Q: What is the target?

A: A RelE/StbE-family mRNA interferase toxin from a type II toxin-antitoxin system. The binder is a nanobody, numbered sequentially rather than by an antibody scheme.

Q: Take these as the starting sequences.

Target: MYKLAIKEKLDKKFKKLQKKDKEMLRLIERKVRDILEDPYRFKPLRKPLQNKRRVHIGGSFVLIYEVNEEEKIVTLFDFDHHDNVYKIIPPIF

Nanobody: QVQLVETGGGLVQAGGSLRLSCAASGNIFSINLVGWFRQAPGKQRELVAAILLESLIVYADSVKGRFTISRDNTKGSVYLQMNSLKPEDTAVYYCAADVNLGGYRVKRYWGRGTQVTVSS

Where do they meet?

A: The nanobody's CDR1 and CDR3 lie along the target's N-terminal residues, including Lys3 and Leu4, while CDR2 faces helices bearing Phe14, Leu25, Glu29 and Arg33. All structures and binding changes here are computed, not measured. Each step makes replacements in the nanobody and is compared with the baseline, the best design so far.

Q: Assume p.Leu56Glu and p.Arg108Asp are introduced. Is binding predicted to drop?

A: Yes, it is predicted to drop. Originally, CDR2's Leu56 rests on target Leu25 and Glu29, and CDR3's Arg108 hydrogen-bonds to the backbone of target Met1 and Tyr2. The variant docks differently, with Glu56 at target Gln50 and Asp108 at target Lys7 and Phe93. Neither replacement can be blamed separately.

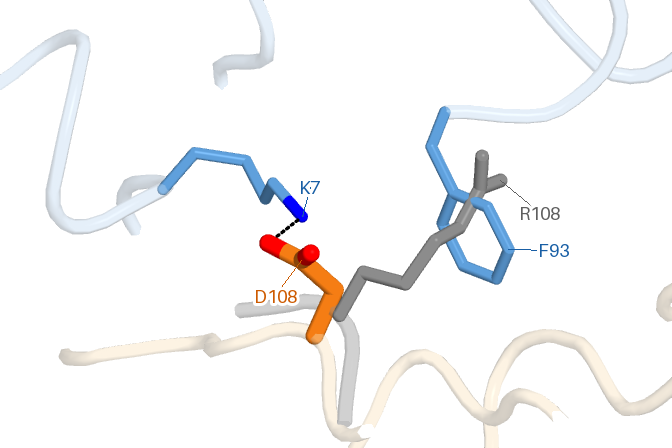
Position 108 in p.Arg108Asp near target Lys7 and Phe93 (blue), old side chain gray and new orange, with the old binder overlaid on the new pose. The close-ups each come from a single predicted structure, whose polar contacts are dashed; a bond that most other predictions lack is treated as absent in the text.

Q: Say what p.Tyr59Asn with p.Asp98Ile does to the interaction.

A: It loosens the predicted interaction greatly, leaving no reliable pose. The backbone of CDR2's Tyr59 normally bonds to target Arg33, while CDR3's Asp98 lies against target Lys3 and bonds to Leu4's backbone. Isoleucine's side chain cannot hydrogen-bond, which may contribute.

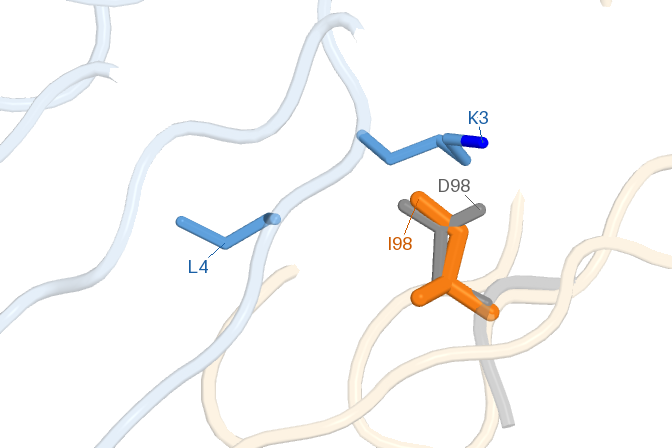
Replacement p.Asp98Ile by target Lys3 and Leu4, overlaid on the baseline pose.

Q: Does the p.Val34Leu variant lose affinity?

A: Yes, predicted affinity is lost. Neither residue at this CDR1 position touches the target consistently, so contacts don't explain it. The larger leucine might disturb the nanobody's own packing.

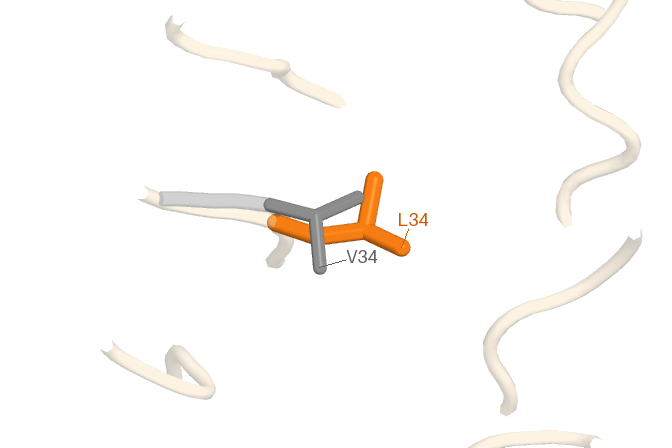
Replacement p.Val34Leu, with no target residue near enough to draw.

Q: A basic question: what do p.Leu33Asn and p.Asp98Tyr do to affinity?

A: They reduce predicted affinity sharply, and the docking becomes uncertain. CDR1's Leu33 only grazes target Met1 and Leu4, whereas Asp98 bonds to that strand's backbone. Losing the small acid is a plausible cause, though again it isn't changed alone.

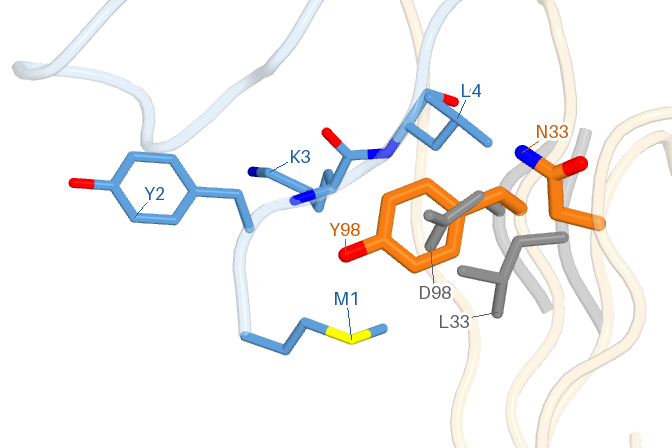
Replacements p.Leu33Asn and p.Asp98Tyr by target Met1 through Leu4, overlaid on the baseline pose.

Q: Assume p.Arg108Asp is introduced alone. Is binding predicted to drop?

A: Yes, it is predicted to drop steeply, with no dependable pose. Arg108 lies along target Lys3 and bonds to the Met1 and Tyr2 backbone. Aspartate is short and cannot donate hydrogen bonds to backbone carbonyls, so an anchor is probably lost.

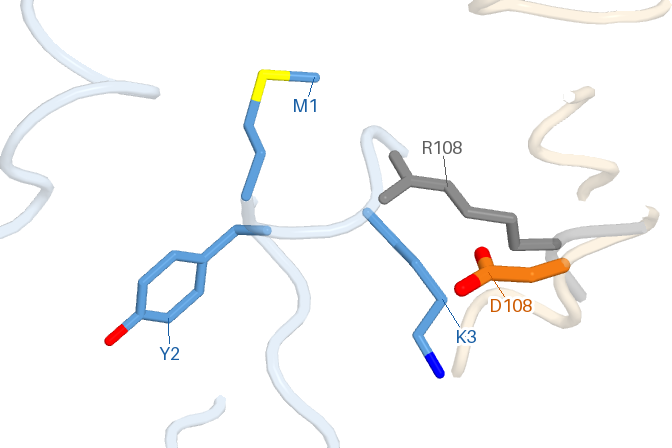
Replacement p.Arg108Asp by target Met1, Tyr2 and Lys3, overlaid on the baseline pose.

Q: Say what p.Glu54Leu with p.Leu56Glu does to the interaction.

A: It tightens the predicted interaction greatly, and this becomes the baseline. In CDR2, Glu54 forms a salt bridge with target Lys15 but sits near the like-charged Asp11. Leu54 instead packs against target Gln18 and Leu25. Glu56 trades leucine's contact with target Leu25 for packing on Arg30 and Arg33 and a salt bridge to Arg33, although it stays near the acidic Glu29. Both new residues bond to Glu29 through backbone. The swap seems to match each side chain to its surroundings, but the credit is shared.

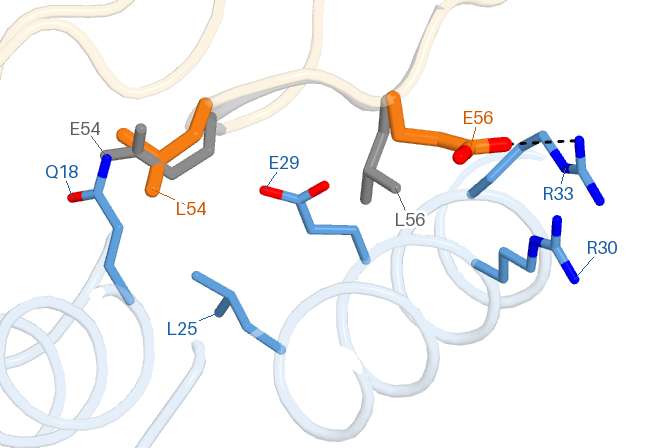
Replacements p.Glu54Leu and p.Leu56Glu among target Gln18, Leu25, Glu29, Arg30 and Arg33, with the old binder overlaid on the new pose.

Q: Does the p.Tyr104Asp variant lose affinity?

A: Yes, much of its predicted affinity is lost. CDR3's Tyr104 leans on target Lys7. Aspartate keeps that contact, adding a salt bridge and a bond to target Glu8's backbone. These favorable-looking contacts don't account for the loss.

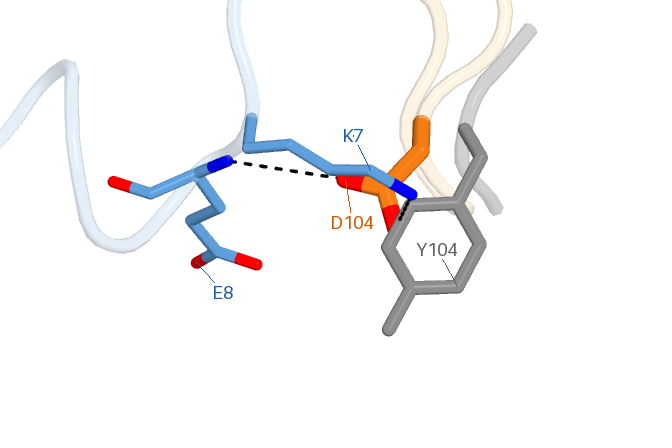
Replacement p.Tyr104Asp beside target Lys7 and Glu8.

Q: What does p.Asn32Thr do to affinity?

A: It raises predicted affinity, and is carried into the baseline. Like asparagine, this CDR1 threonine bonds to target Leu4's backbone and touches Leu4 and Ile6. Meanwhile the binder's Leu53 leaves target Ile6 for target Val32 and Leu76, so the benefit may come from better seating of that leucine.

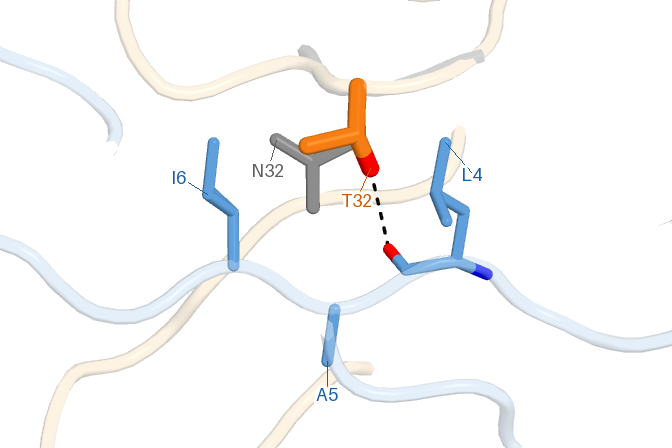
Replacement p.Asn32Thr beside target Leu4, Ala5 and Ile6.

Q: Assume p.Ser55His and p.Val106Lys are introduced. Is binding predicted to drop?

A: Yes, it is predicted to plunge, and no convincing pose emerges. CDR2's Ser55 hydrogen-bonds to target Glu29, and CDR3's Val106 sits on target Ala5 and Ile73. Histidine could crowd the first spot, or lysine's charge could be unwelcome in the second.

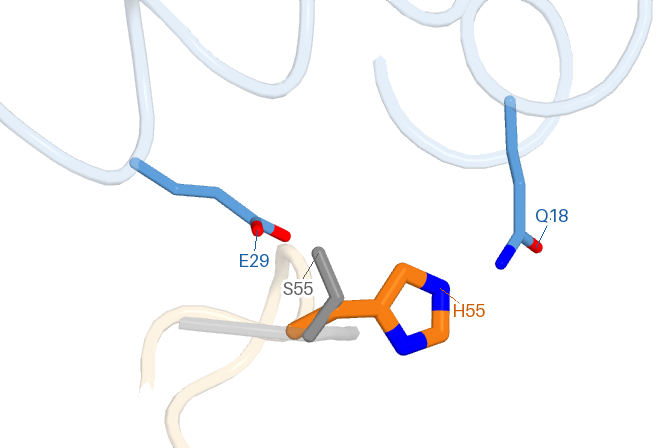
Replacement p.Ser55His near target Gln18 and Glu29, overlaid on the baseline pose.

Q: Say what p.Ser55Val with p.Glu56His does to the interaction.

A: It loosens the predicted interaction. Val55 gains packing on target Leu25 and Arg26 but lacks serine's side-chain bond to Glu29. His56 keeps glutamate's packing without the salt bridge to target Arg33, and the binder's Val58 loses that arginine too. New nonpolar contacts apparently don't repay the polar ones.

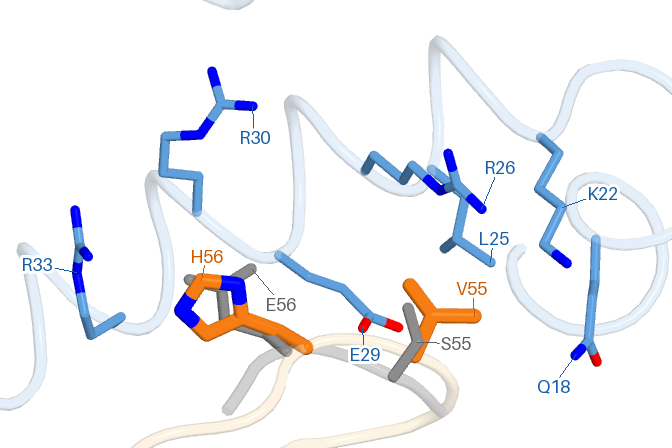
Replacements p.Ser55Val and p.Glu56His near target Leu25, Arg26, Glu29, Arg30 and Arg33.

Q: Does the variant with p.Ser30Arg and p.Tyr104Gly lose affinity?

A: No, predicted affinity is roughly preserved, and the baseline stays. CDR1's Ser30 has no lasting contact, whereas Arg30 pairs with target Asp11. Gly104 gives up tyrosine's hydrogen bond and packing at target Lys7, merely brushing the strand. The effects may cancel, or both may be small.

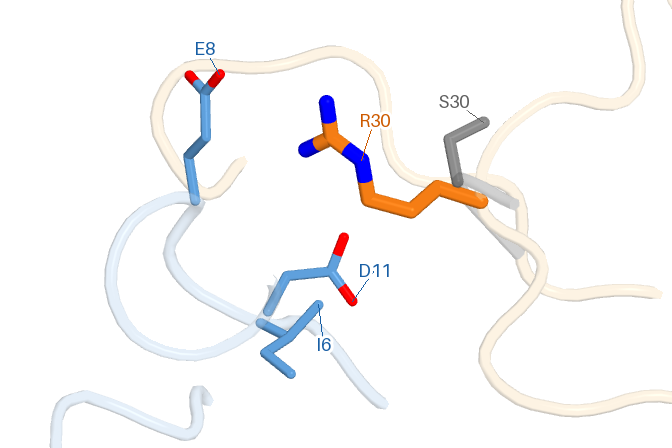
Replacement p.Ser30Arg near target Ile6, Glu8 and Asp11.

Q: What does p.Leu53Asn do to affinity?

A: It reduces predicted affinity severely. CDR2's Leu53 nestles among target Leu4, Phe14, Glu29, Val32 and Leu76, a mostly hydrophobic pocket. Asparagine touches just target Ile6. As the two side chains are similar in size, polarity is the likely problem.

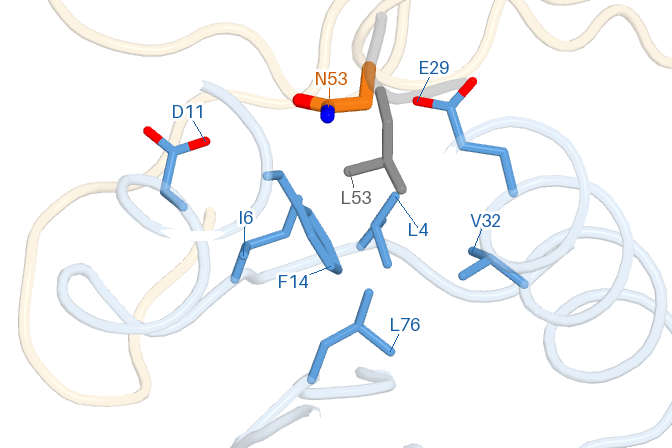
Replacement p.Leu53Asn among target Leu4, Ile6, Phe14, Val32 and Leu76.

Q: Assume p.Leu52Asp and p.Leu53His are introduced. Is binding predicted to drop?

A: Yes, it is predicted to drop heavily, without a trustworthy pose. Leu52 covers target Arg33 and Leu36, while Leu53 fills the pocket. Making both polar presumably removes CDR2's hydrophobic grip.

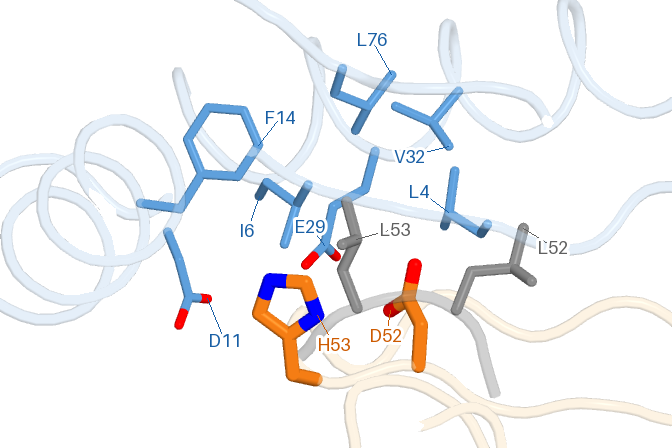
Replacements p.Leu52Asp and p.Leu53His near target Leu4, Phe14, Val32 and Leu76, overlaid on the baseline pose.

Q: Say what p.Arg108Leu does to the interaction.

A: It loosens the predicted interaction greatly, and the pose is unresolved. Leucine cannot reproduce arginine's bonds to the backbone of target Met1 and Tyr2. That suggests aspartate's negative charge is not the whole difficulty here.

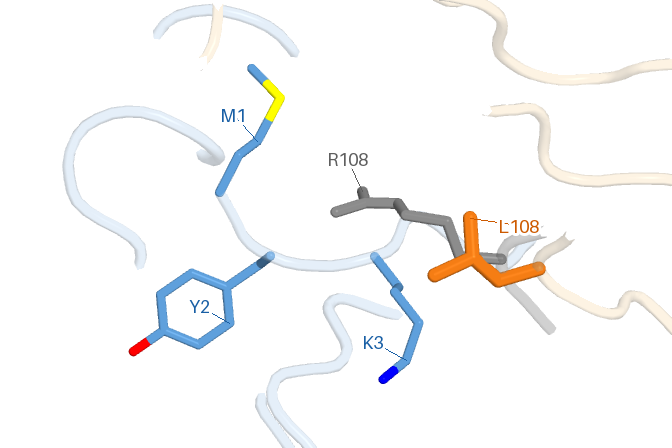
Replacement p.Arg108Leu by target Met1, Tyr2 and Lys3, overlaid on the baseline pose.

Q: Does the variant with p.Leu54Phe and p.Asn100Leu lose affinity?

A: Yes, the predicted loss is large. Phe54 reaches target Phe14, but the pose shifts and the binder's Leu53 loses target Phe14 and Leu76. In CDR3, Leu100 touches target Ala5 in place of asparagine's bond to Ile6's backbone. Either the bulky ring or the missing bond could be responsible.

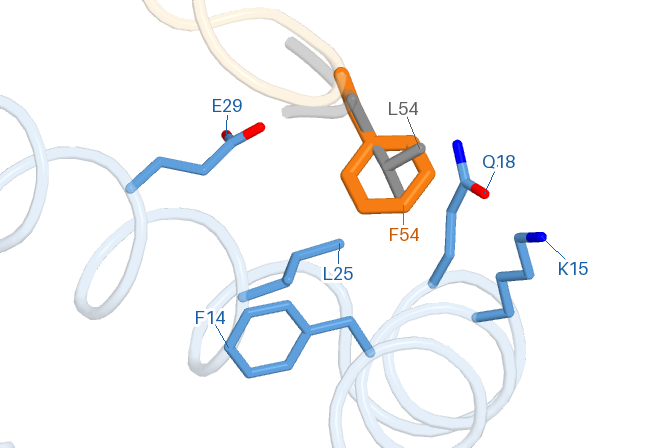
Replacement p.Leu54Phe among target Phe14, Lys15, Gln18, Leu25 and Glu29.

Q: What do p.Val58Ile and p.Arg108Asp do to affinity?

A: They reduce predicted affinity greatly. CDR2's Val58 rests on target Arg33 and Arg108 holds the target's N-terminus, but neither replacement keeps a stable contact. The binder shifts, and its Glu56 loses packing on target Arg30 and Arg33. Since Asp108 is harmful alone in the starting design, this says little about isoleucine.

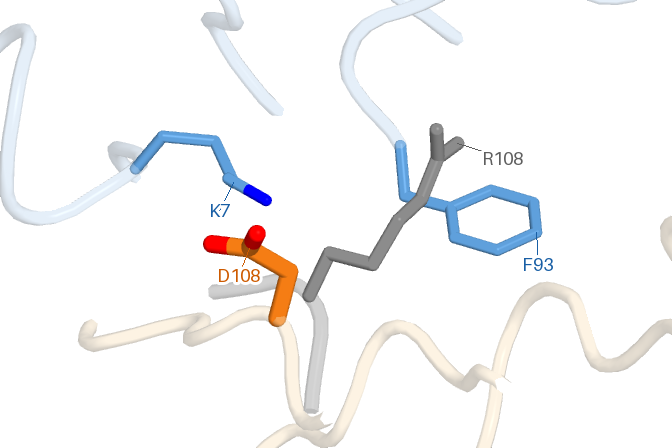
Replacement p.Arg108Asp with target Lys7 and Phe93, the old binder overlaid on the new pose.

Q: Assume p.Arg108Trp is introduced. Is binding predicted to drop?

A: Yes, it is predicted to drop a long way, with no settled pose. Tryptophan is large and has a hydrogen-bond donor, but its rigid ring apparently cannot match arginine's flexible reach to the target's Met1 and Tyr2 backbone.

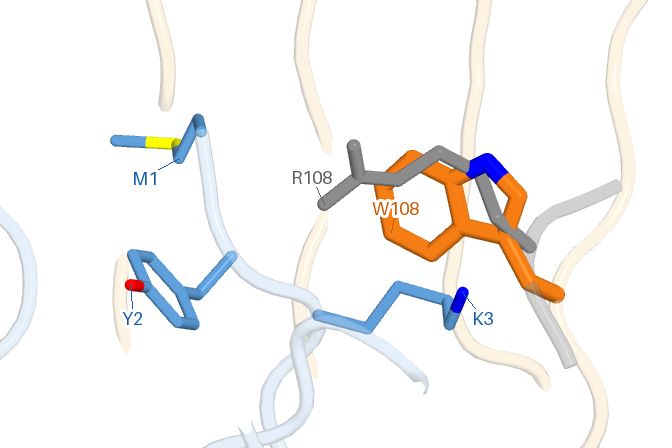
Replacement p.Arg108Trp by target Met1, Tyr2 and Lys3, overlaid on the baseline pose.

Q: Say what p.Ser30Arg with p.Arg108Asp does to the interaction.

A: It loosens the predicted interaction drastically, leaving the docking in doubt. The binder's Arg30, which reaches target Asp11 in the earlier variant, apparently cannot make up for losing Arg108's hold on the target's N-terminus.

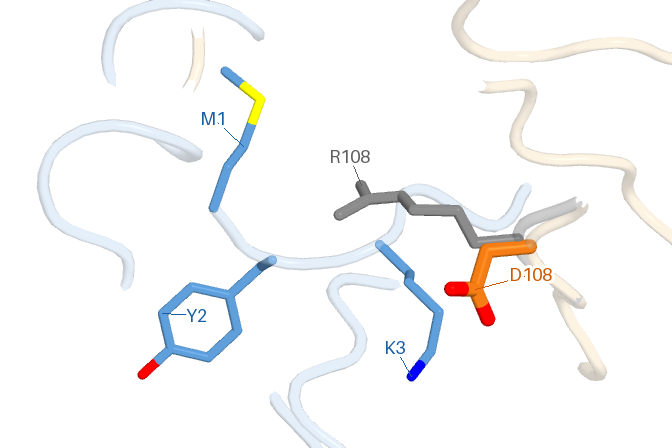
Replacement p.Arg108Asp by target Met1, Tyr2 and Lys3, overlaid on the baseline pose.

Q: Which design is best overall?

A: The one carrying p.Asn32Thr, p.Glu54Leu and p.Leu56Glu. Its interface is confidently modelled, and it is predicted to bind far better than the start.

Its sequence: QVQLVETGGGLVQAGGSLRLSCAASGNIFSITLVGWFRQAPGKQRELVAAILLLSEIVYADSVKGRFTISRDNTKGSVYLQMNSLKPEDTAVYYCAADVNLGGYRVKRYWGRGTQVTVSS

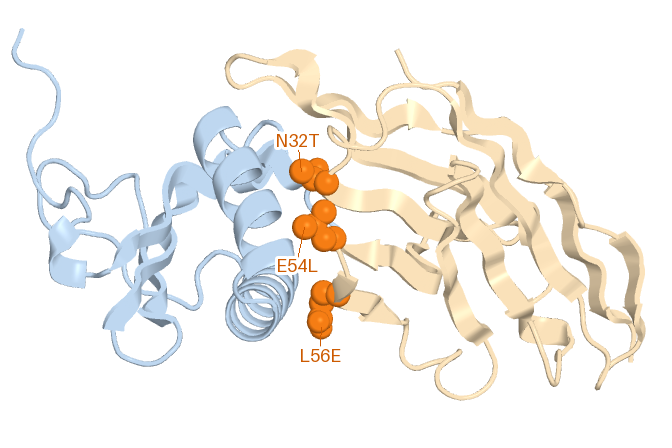
The final complex, target pale blue and binder pale orange, with side chains that differ from the start as orange spheres.

Q: What does this target want from a binder?

A: The predictions favor hydrogen bonds along the target's N-terminal backbone, from binder Arg108, Thr32, Asp98 and Asn100. Arginine at 108 has the firmest support, and threonine outperforms asparagine at 32. They also favor hydrophobic Leu53 in the pocket around target Leu4, Phe14, Val32 and Leu76.

Evidence from paired replacements supports binder Leu52 and Leu54 on the helices, small polar Ser55 at target Glu29, Glu56 facing target Arg33, and nonpolar Val106 over target Ala5 and Ile73.

The predictions argue against replacing Arg108, making 53 polar, or putting leucine at 34 or aspartate at 104. A new salt bridge alone is no assurance of tighter predicted binding.